# Side chains at the interface of a MarR regulator minibinder

The target was a putative MarR family transcriptional regulator from Actinomycetes.

Target sequence: MRESNPVERITQAPAFLLFRVGDAARDAVERSLERHGLRGKDFRVLAYAGTGTFAQQDLCRETGLDRTTMVAVIDRLERLGLAVRERGTDRRRQVVVPTEAGRRVLGTALTELEQVQEEFLAVLTPTARRGLHSALTRLFAVHDPSCAPDGTDPVDR

Starting minibinder: ESAVERGRRVARRFRGTPAGRFLRRFVDRVEEELRRHGHHHEEEIQELVTLYTRALLWFIFLDN

Predicted structure:
Amino acid sequence: MRESNPVERITQAPAFLLFRVGDAARDAVERSLERHGLRGKDFRVLAYAGTGTFAQQDLCRETGLDRTTMVAVIDRLERLGLAVRERGTDRRRQVVVPTEAGRRVLGTALTELEQVQEEFLAVLTPTARRGLHSALTRLFAVHDPSCAPDGTDPVDR
Amino acid sequence: ESAVERGRRVARRFRGTPAGRFLRRFVDRVEEELRRHGHHHEEEIQELVTLYTRALLWFIFLDN
């Protein structure tokens, strides 16, 4: 068996493959979302706003998006009829409220993302897909600190 | 597992993220609505919880 050259060793390394395949998967997802005239940020804000009653500043604080970006996102959602700004009753604040069309587009986009995932993985047999899922799940649990286990913190907070 | 139970499980798992906190608050309101008014709108509520749980899982890490 021939000894691999340095370039071949790098391109066969699991970390290199993860980076390159991950980039390709992210690109496929973003292209799918762009068919709605929206980007991942736009859908994220649309989804967050649907979970409660939030002013612009609440959404900025919780998402980490700066004010200029948030204004642009909300303006785009309004222009497309997917969300509206409504006046808050007691605080004279404007809150961001998804429309029925916004909820429908969110659902449609999610269904399309499931299709993108199925197509992305179609080269793999069902057995290989299960193996991949198992391996990625174990790696995710170890390396992603956002995936905290059940703790003592109250769920209702 | 019901959609509400799944939503709560997801919210607990991601509680350190904005998405997890938004989902937790949503699930809390949904559970209170079911407690106060019974299960009159349960199908609609389960659909909304499924929608937002799916959305938040997909978008929790896309925009970095």

All structures and binding outcomes here were computed, and none was measured.

## The binder's third helix and the target's Leu110

The first trial, Ala55Val+Asn64Ser, weakened predicted affinity. The binder's Ala55, in its third helix, had rested against the target's Leu106 and Leu110, while its terminal Asn64 only grazed the target's Arg26. The variant could not be placed reliably. A branched valine may have crowded a spot suited to alanine, but neither mutation was tested alone.

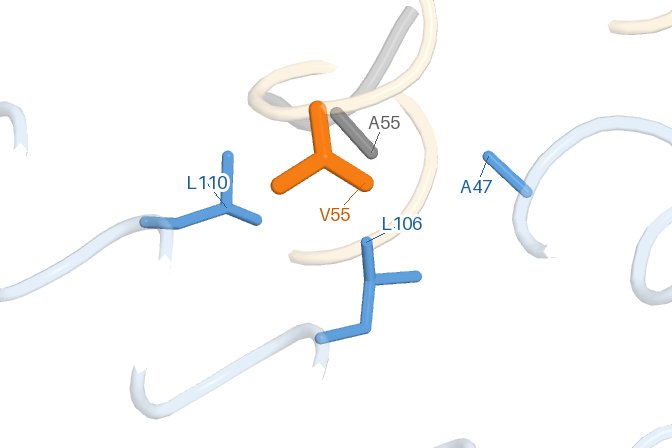
Ala55Val overlaid on the parent's pose, with the old side chain in gray, the new one in orange and the target's Ala47, Leu106 and Leu110 in blue. Dashes in these pictures mark polar contacts in a single prediction; the text goes by what most predictions agree on, which may be fewer bonds.

The short version for Trp58Val: worse predicted binding. Farther along the same helix, the tryptophan had lain against the target's Leu110 and Leu113, and with valine no dependable binding mode emerged. Valine was probably too small to cover this hydrophobic patch.

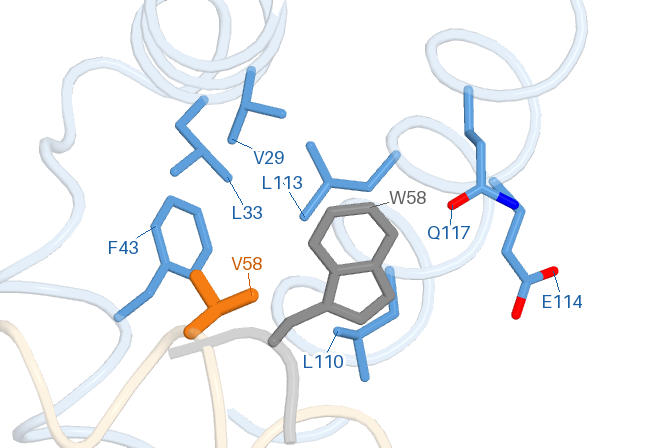
Trp58Val overlaid on the parent's pose, near the target's Val29, Phe43, Leu110 and Leu113.

## From the target's Phe140 to its Tyr48

Computationally, the binder carrying Phe14Leu bound comparably to the parent, which was retained. Phe14, in the binder's first helix, had leaned on the target's Phe140, whereas leucine merely brushed the target's Ser146. The binder's Ile60 also replaced its Phe61 against Phe140, so the hydrophobic packing may have rearranged enough to compensate.

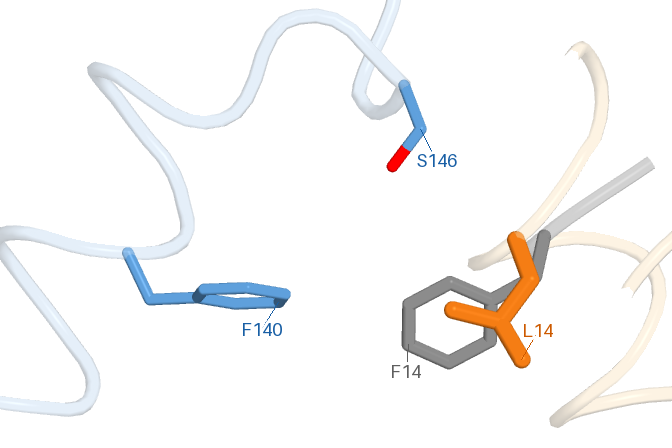
Phe14Leu beside the target's Phe140 and Ser146.

Arg25Glu+Thr50Ser improved predicted affinity, and this variant became the parent. Arg25, in the binder's second helix, had only skimmed the target's Phe54 and Glu62, and glutamate made no lasting contact. Neither threonine nor serine at binder position 50 engaged the target steadily, and the binder's Phe22 lost touch with the target's Leu59. These contacts did not explain the gain.

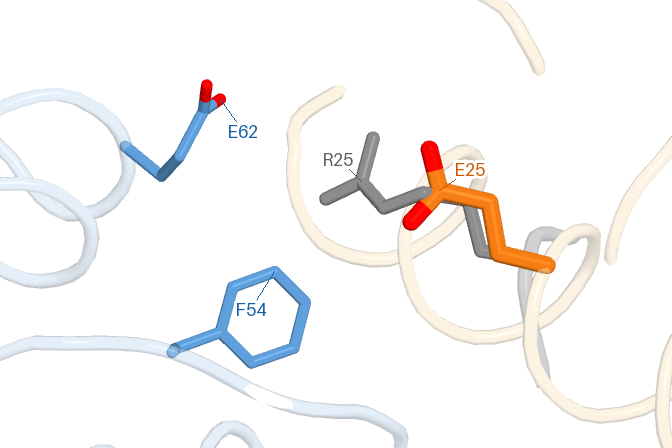
Arg25Glu near the target's Phe54 and Glu62.

For Phe59Val, the prediction in brief was no change in binding, so the parent stayed. This third-helix phenylalanine had touched the target's Leu33, Phe43, Arg44, Leu110 and Leu113. Valine kept Phe43 and Arg44 and added the target's Tyr48, while the binder's Trp58 picked up the target's Val29 and Phe43. The binder's Phe22 lost the target's Thr51, and gains and losses may have cancelled out.

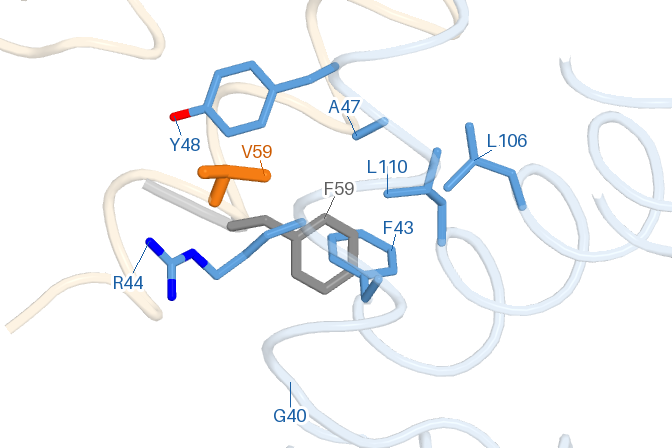
Phe59Val among the target's Phe43, Arg44, Tyr48 and Leu110.

In the computed comparison, the binder carrying Phe22Val bound more favorably than the parent and replaced it. Valine, in the second helix, met the same target residues as phenylalanine: Tyr48, Thr51, Phe54 and Glu62. Elsewhere, the binder's Ala19 gained a backbone hydrogen bond to Tyr48, and its Arg13 reached the target's Cys147. The smaller hydrophobic side chain may have let the helix settle more comfortably.

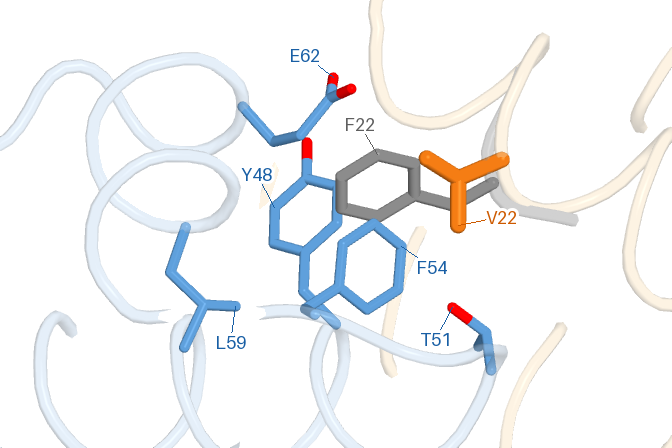
Phe22Val with the target's Tyr48, Thr51, Phe54 and Glu62.

## Hydrophobic contacts on all three binder helices

Leu56Lys+Phe61Pro sharply weakened predicted affinity. The binder's Leu56 had nestled against the target's Ala47 and Tyr48, while its Phe61 lightly touched the target's Asp144 and Ser146. No trustworthy complex emerged for the variant. Lysine would bring a charge into a nonpolar contact and proline could distort the third helix, so either or both might have been responsible.

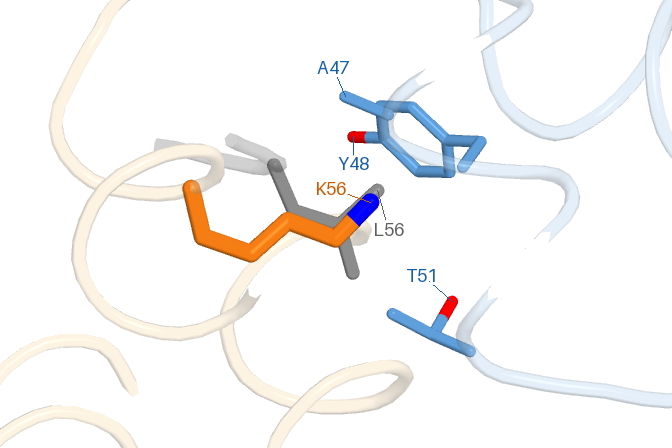
Leu56Lys beside the target's Ala47, Tyr48 and Thr51.

The upshot for Phe14Val+Arg54His was much worse predicted binding. The binder's Phe14 had contacted the target's Phe140, Ser146 and Cys147, of which valine retained only Cys147. The binder's Arg54 had lain along the target's Leu110 and formed a salt bridge with its Glu114. Histidine, shorter and mostly uncharged, lost the bridge and scarcely reached Leu110. Both losses plausibly contributed.

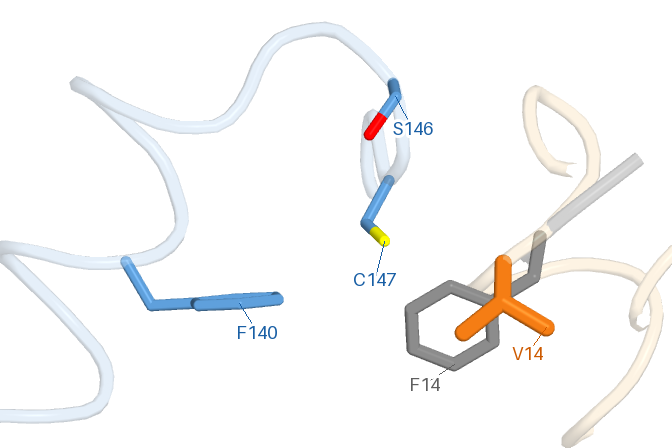
Phe14Val with the target's Phe140, Ser146 and Cys147.

As modelled, the binder carrying Phe26Gln bound far less favorably than the parent. This second-helix phenylalanine had pressed against the target's Thr51, and the variant's position on the target was uncertain. A flexible, polar amide was probably a poor substitute for a broad nonpolar ring there.

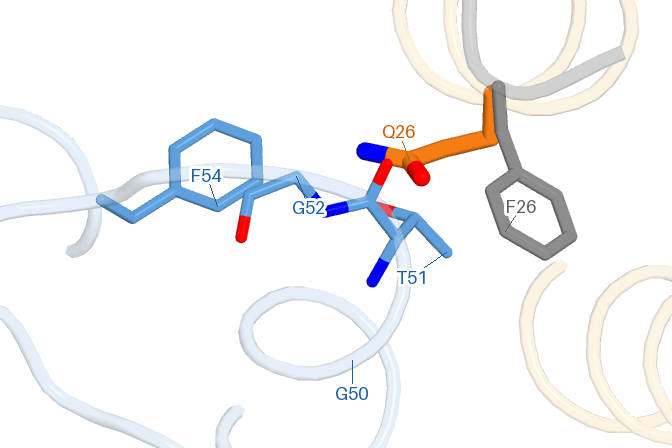
Phe26Gln overlaid on the parent's pose, near the target's Gly50, Thr51, Gly52 and Phe54.

Phe14Lys greatly reduced predicted affinity. Where the binder's phenylalanine had sat among the target's Phe140, Ser146 and Cys147, lysine gave no reliable arrangement to inspect. Since leucine had been tolerated in an earlier parent, this position seemed to need hydrophobic bulk more than an aromatic ring as such.

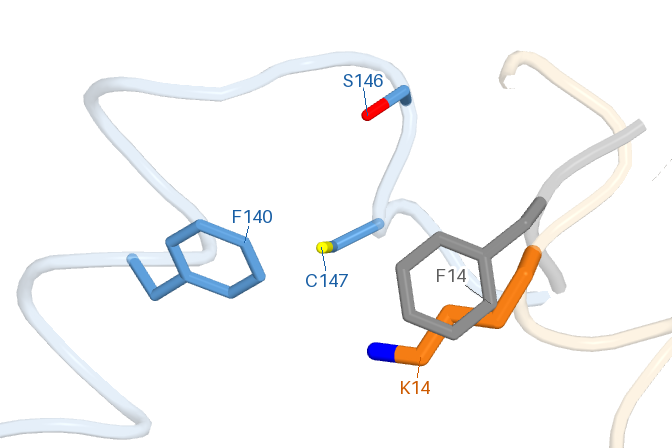
Phe14Lys near the target's Phe140, Ser146 and Cys147.

## Along the target helix from Leu106 to Glu114

The short version for Leu51Val: binding was expected to be worse. Both side chains touched the target's Leu106 from the binder's third helix, and the binder's Ala55 even gained contact with the target's Leu110, so the contacts offered no clear explanation. Valine's shorter reach or lower preference for helices may have mattered.

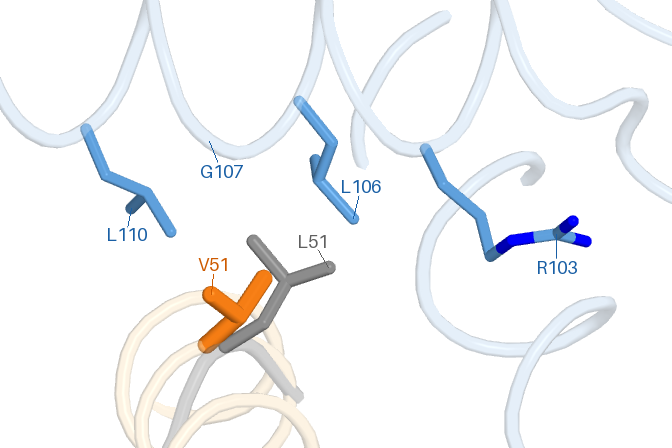
Leu51Val facing the target's Arg103, Leu106, Gly107 and Leu110.

Computationally, the binder carrying Arg54Tyr compared unfavorably with the parent. Tyrosine gave up arginine's salt bridge to the target's Glu114 and made only glancing contact with its Leu110, much as histidine had. Arginine appeared to suit this site because it offered both a long hydrocarbon stem for the leucine and a positive tip for the glutamate.

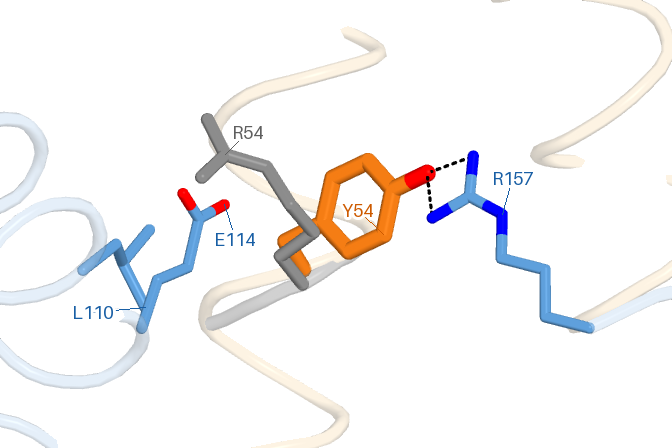
Arg54Tyr beside the target's Leu110 and Glu114.

## The end of the binder's third helix

Phe59Val, tried again on the current parent, greatly improved predicted affinity and was carried forward. Valine preserved phenylalanine's contacts with the target's Phe43 and Arg44 and added its Tyr48. The binder's Trp58 gained Phe43 and its Phe61 settled onto the target's Arg26 and Val29, although its Asp63 lost some packing against Arg44.

Trimming the ring may have let the end of the helix seat more closely. Only Phe22Val distinguished this parent from the one in which the same mutation had been neutral, suggesting that the benefit depended on having the smaller side chain at binder position 22 too.

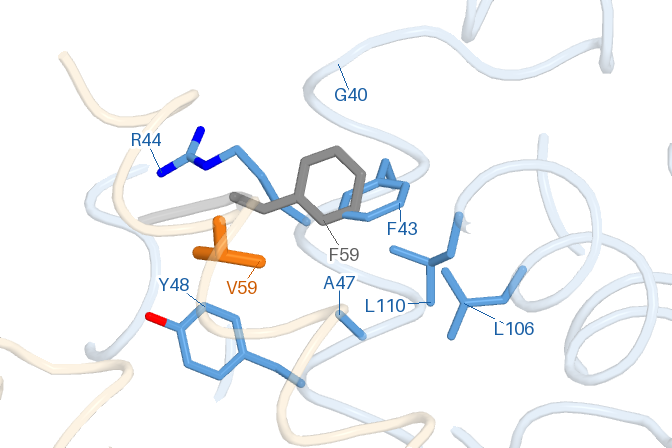
Phe59Val with the target's Phe43, Arg44, Ala47 and Tyr48.

For Trp58Tyr+Phe61Ala, the prediction came down to no change in binding, and the parent stayed. Tyrosine held tryptophan's contacts with the target's Phe43, Leu110 and Leu113, but not Val29. The binder's Phe61 had covered the target's Ala25, Arg26 and Val29, with a backbone hydrogen bond to Arg26, which alanine hardly reached. The binder's Leu62 shifted from the target's Phe43 and Arg44 to Val29, perhaps filling part of the gap.

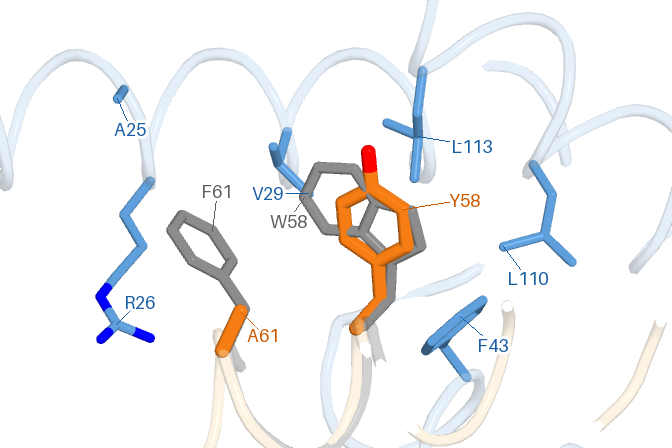
Trp58Tyr+Phe61Ala among the target's Arg26, Val29, Phe43, Leu110 and Leu113.

The binder carrying Leu56Val+Phe61Trp was computed to bind less well than the parent. Its Leu56 had fitted against the target's Ala47, Tyr48 and Thr51, whereas valine made no consistent contact. Tryptophan kept the backbone hydrogen bond to the target's Arg26 but lost phenylalanine's packing. Because alanine had been tolerated at binder position 61, the shortened leucine was the likelier cause, though no variant isolated it.

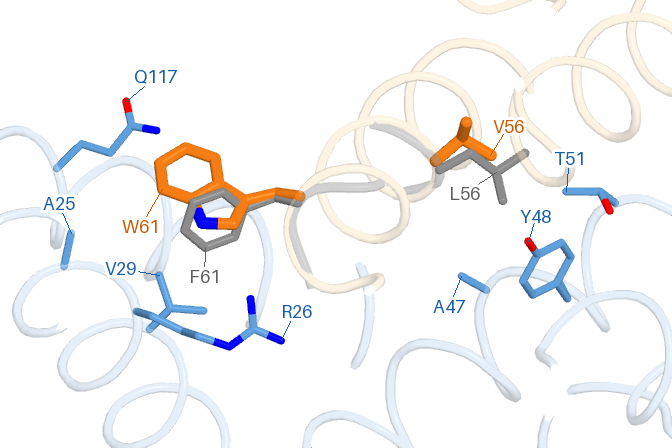
Leu56Val+Phe61Trp near the target's Arg26, Val29, Ala47, Tyr48 and Thr51.

## The binder's second helix and the loop before it

Ala19Ile+Arg29Ile lowered predicted affinity. At binder position 19, isoleucine still touched the target's Tyr48 but lacked alanine's backbone hydrogen bond to it, possibly because the extra bulk shifted the helix. The binder's Arg29 had donated a hydrogen bond to the backbone of the target's Thr51, and isoleucine found no stable partner. Either missing bond could have contributed.

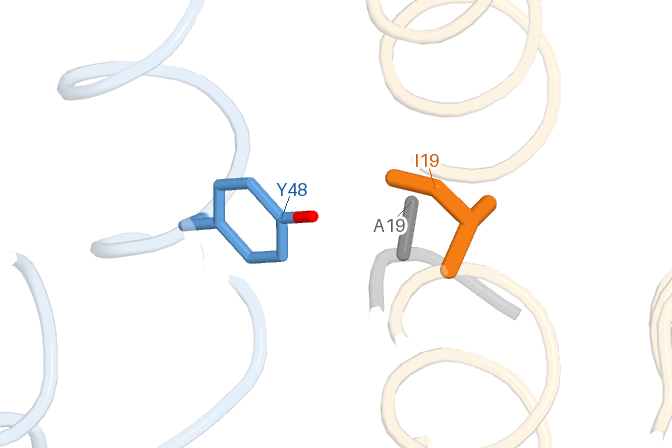
Ala19Ile beside the target's Tyr48.

In short, Gly16Asn left predicted binding about the same and was not kept. The glycine, in a binder loop, had just brushed the target's Ser146. Asparagine skimmed the target's loop from Pro145 to Pro149, while the binder's Asn64 lost its backbone hydrogen bond to the target's Arg26. Such light touches apparently added little.

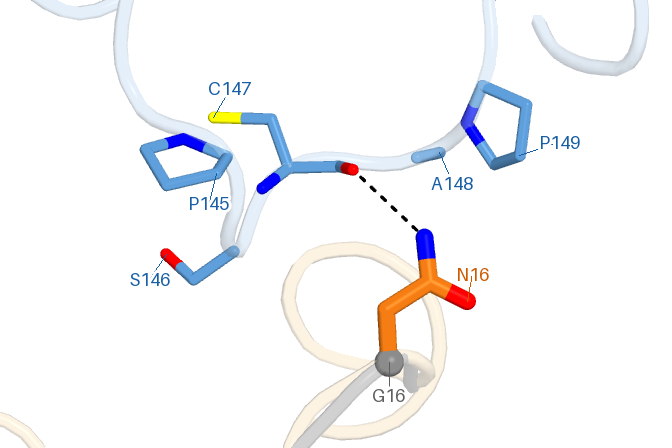
Gly16Asn alongside the target's residues Pro145 to Pro149.

## The whole interface

The best design carried Phe22Val+Arg25Glu+Thr50Ser+Phe59Val. It was predicted to bind far better than the starting minibinder, and its interface was modelled with confidence.

Final minibinder: ESAVERGRRVARRFRGTPAGRVLREFVDRVEEELRRHGHHHEEEIQELVSLYTRALLWVIFLDN

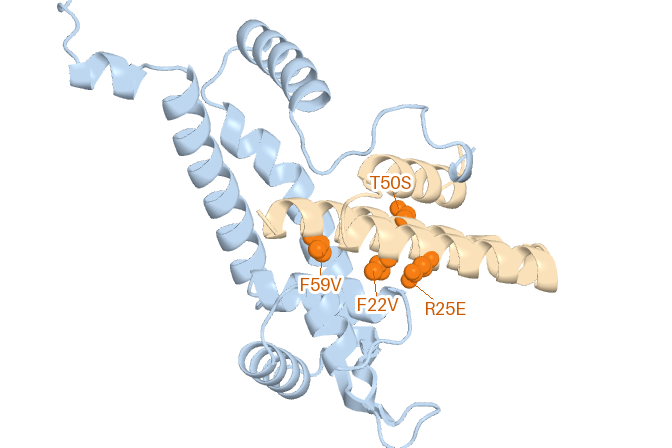
The final complex, with the target in pale blue, the binder in pale orange and the side chains that differ from the start as orange spheres.

The predictions favored a largely hydrophobic binder face: Phe14 against the target's Phe140 and Cys147, Phe26 against its Thr51, Leu51 against its Leu106, Leu56 against its Ala47 and Tyr48, and a large aromatic residue at position 58 over its Leu110 and Leu113. Binder positions 22 and 59, both touching the target's Tyr48, did best with valines together. Among polar contacts, the favored design paired the binder's Arg54 with the target's Glu114 and kept the hydrogen bonds from the binder's Ala19 and Arg29. Binder positions 16 and 61 looked more forgiving.

The changes to avoid in the binder, by these predictions, were lysine at 14, glutamine at 26, valine at 51 or 58, and loss of the arginine at 54. With less certainty, since they came from paired mutations, the predictions also argued against extra bulk at 19 or 55, isoleucine at 29, a charged or shortened side chain at 56, and proline in the third helix.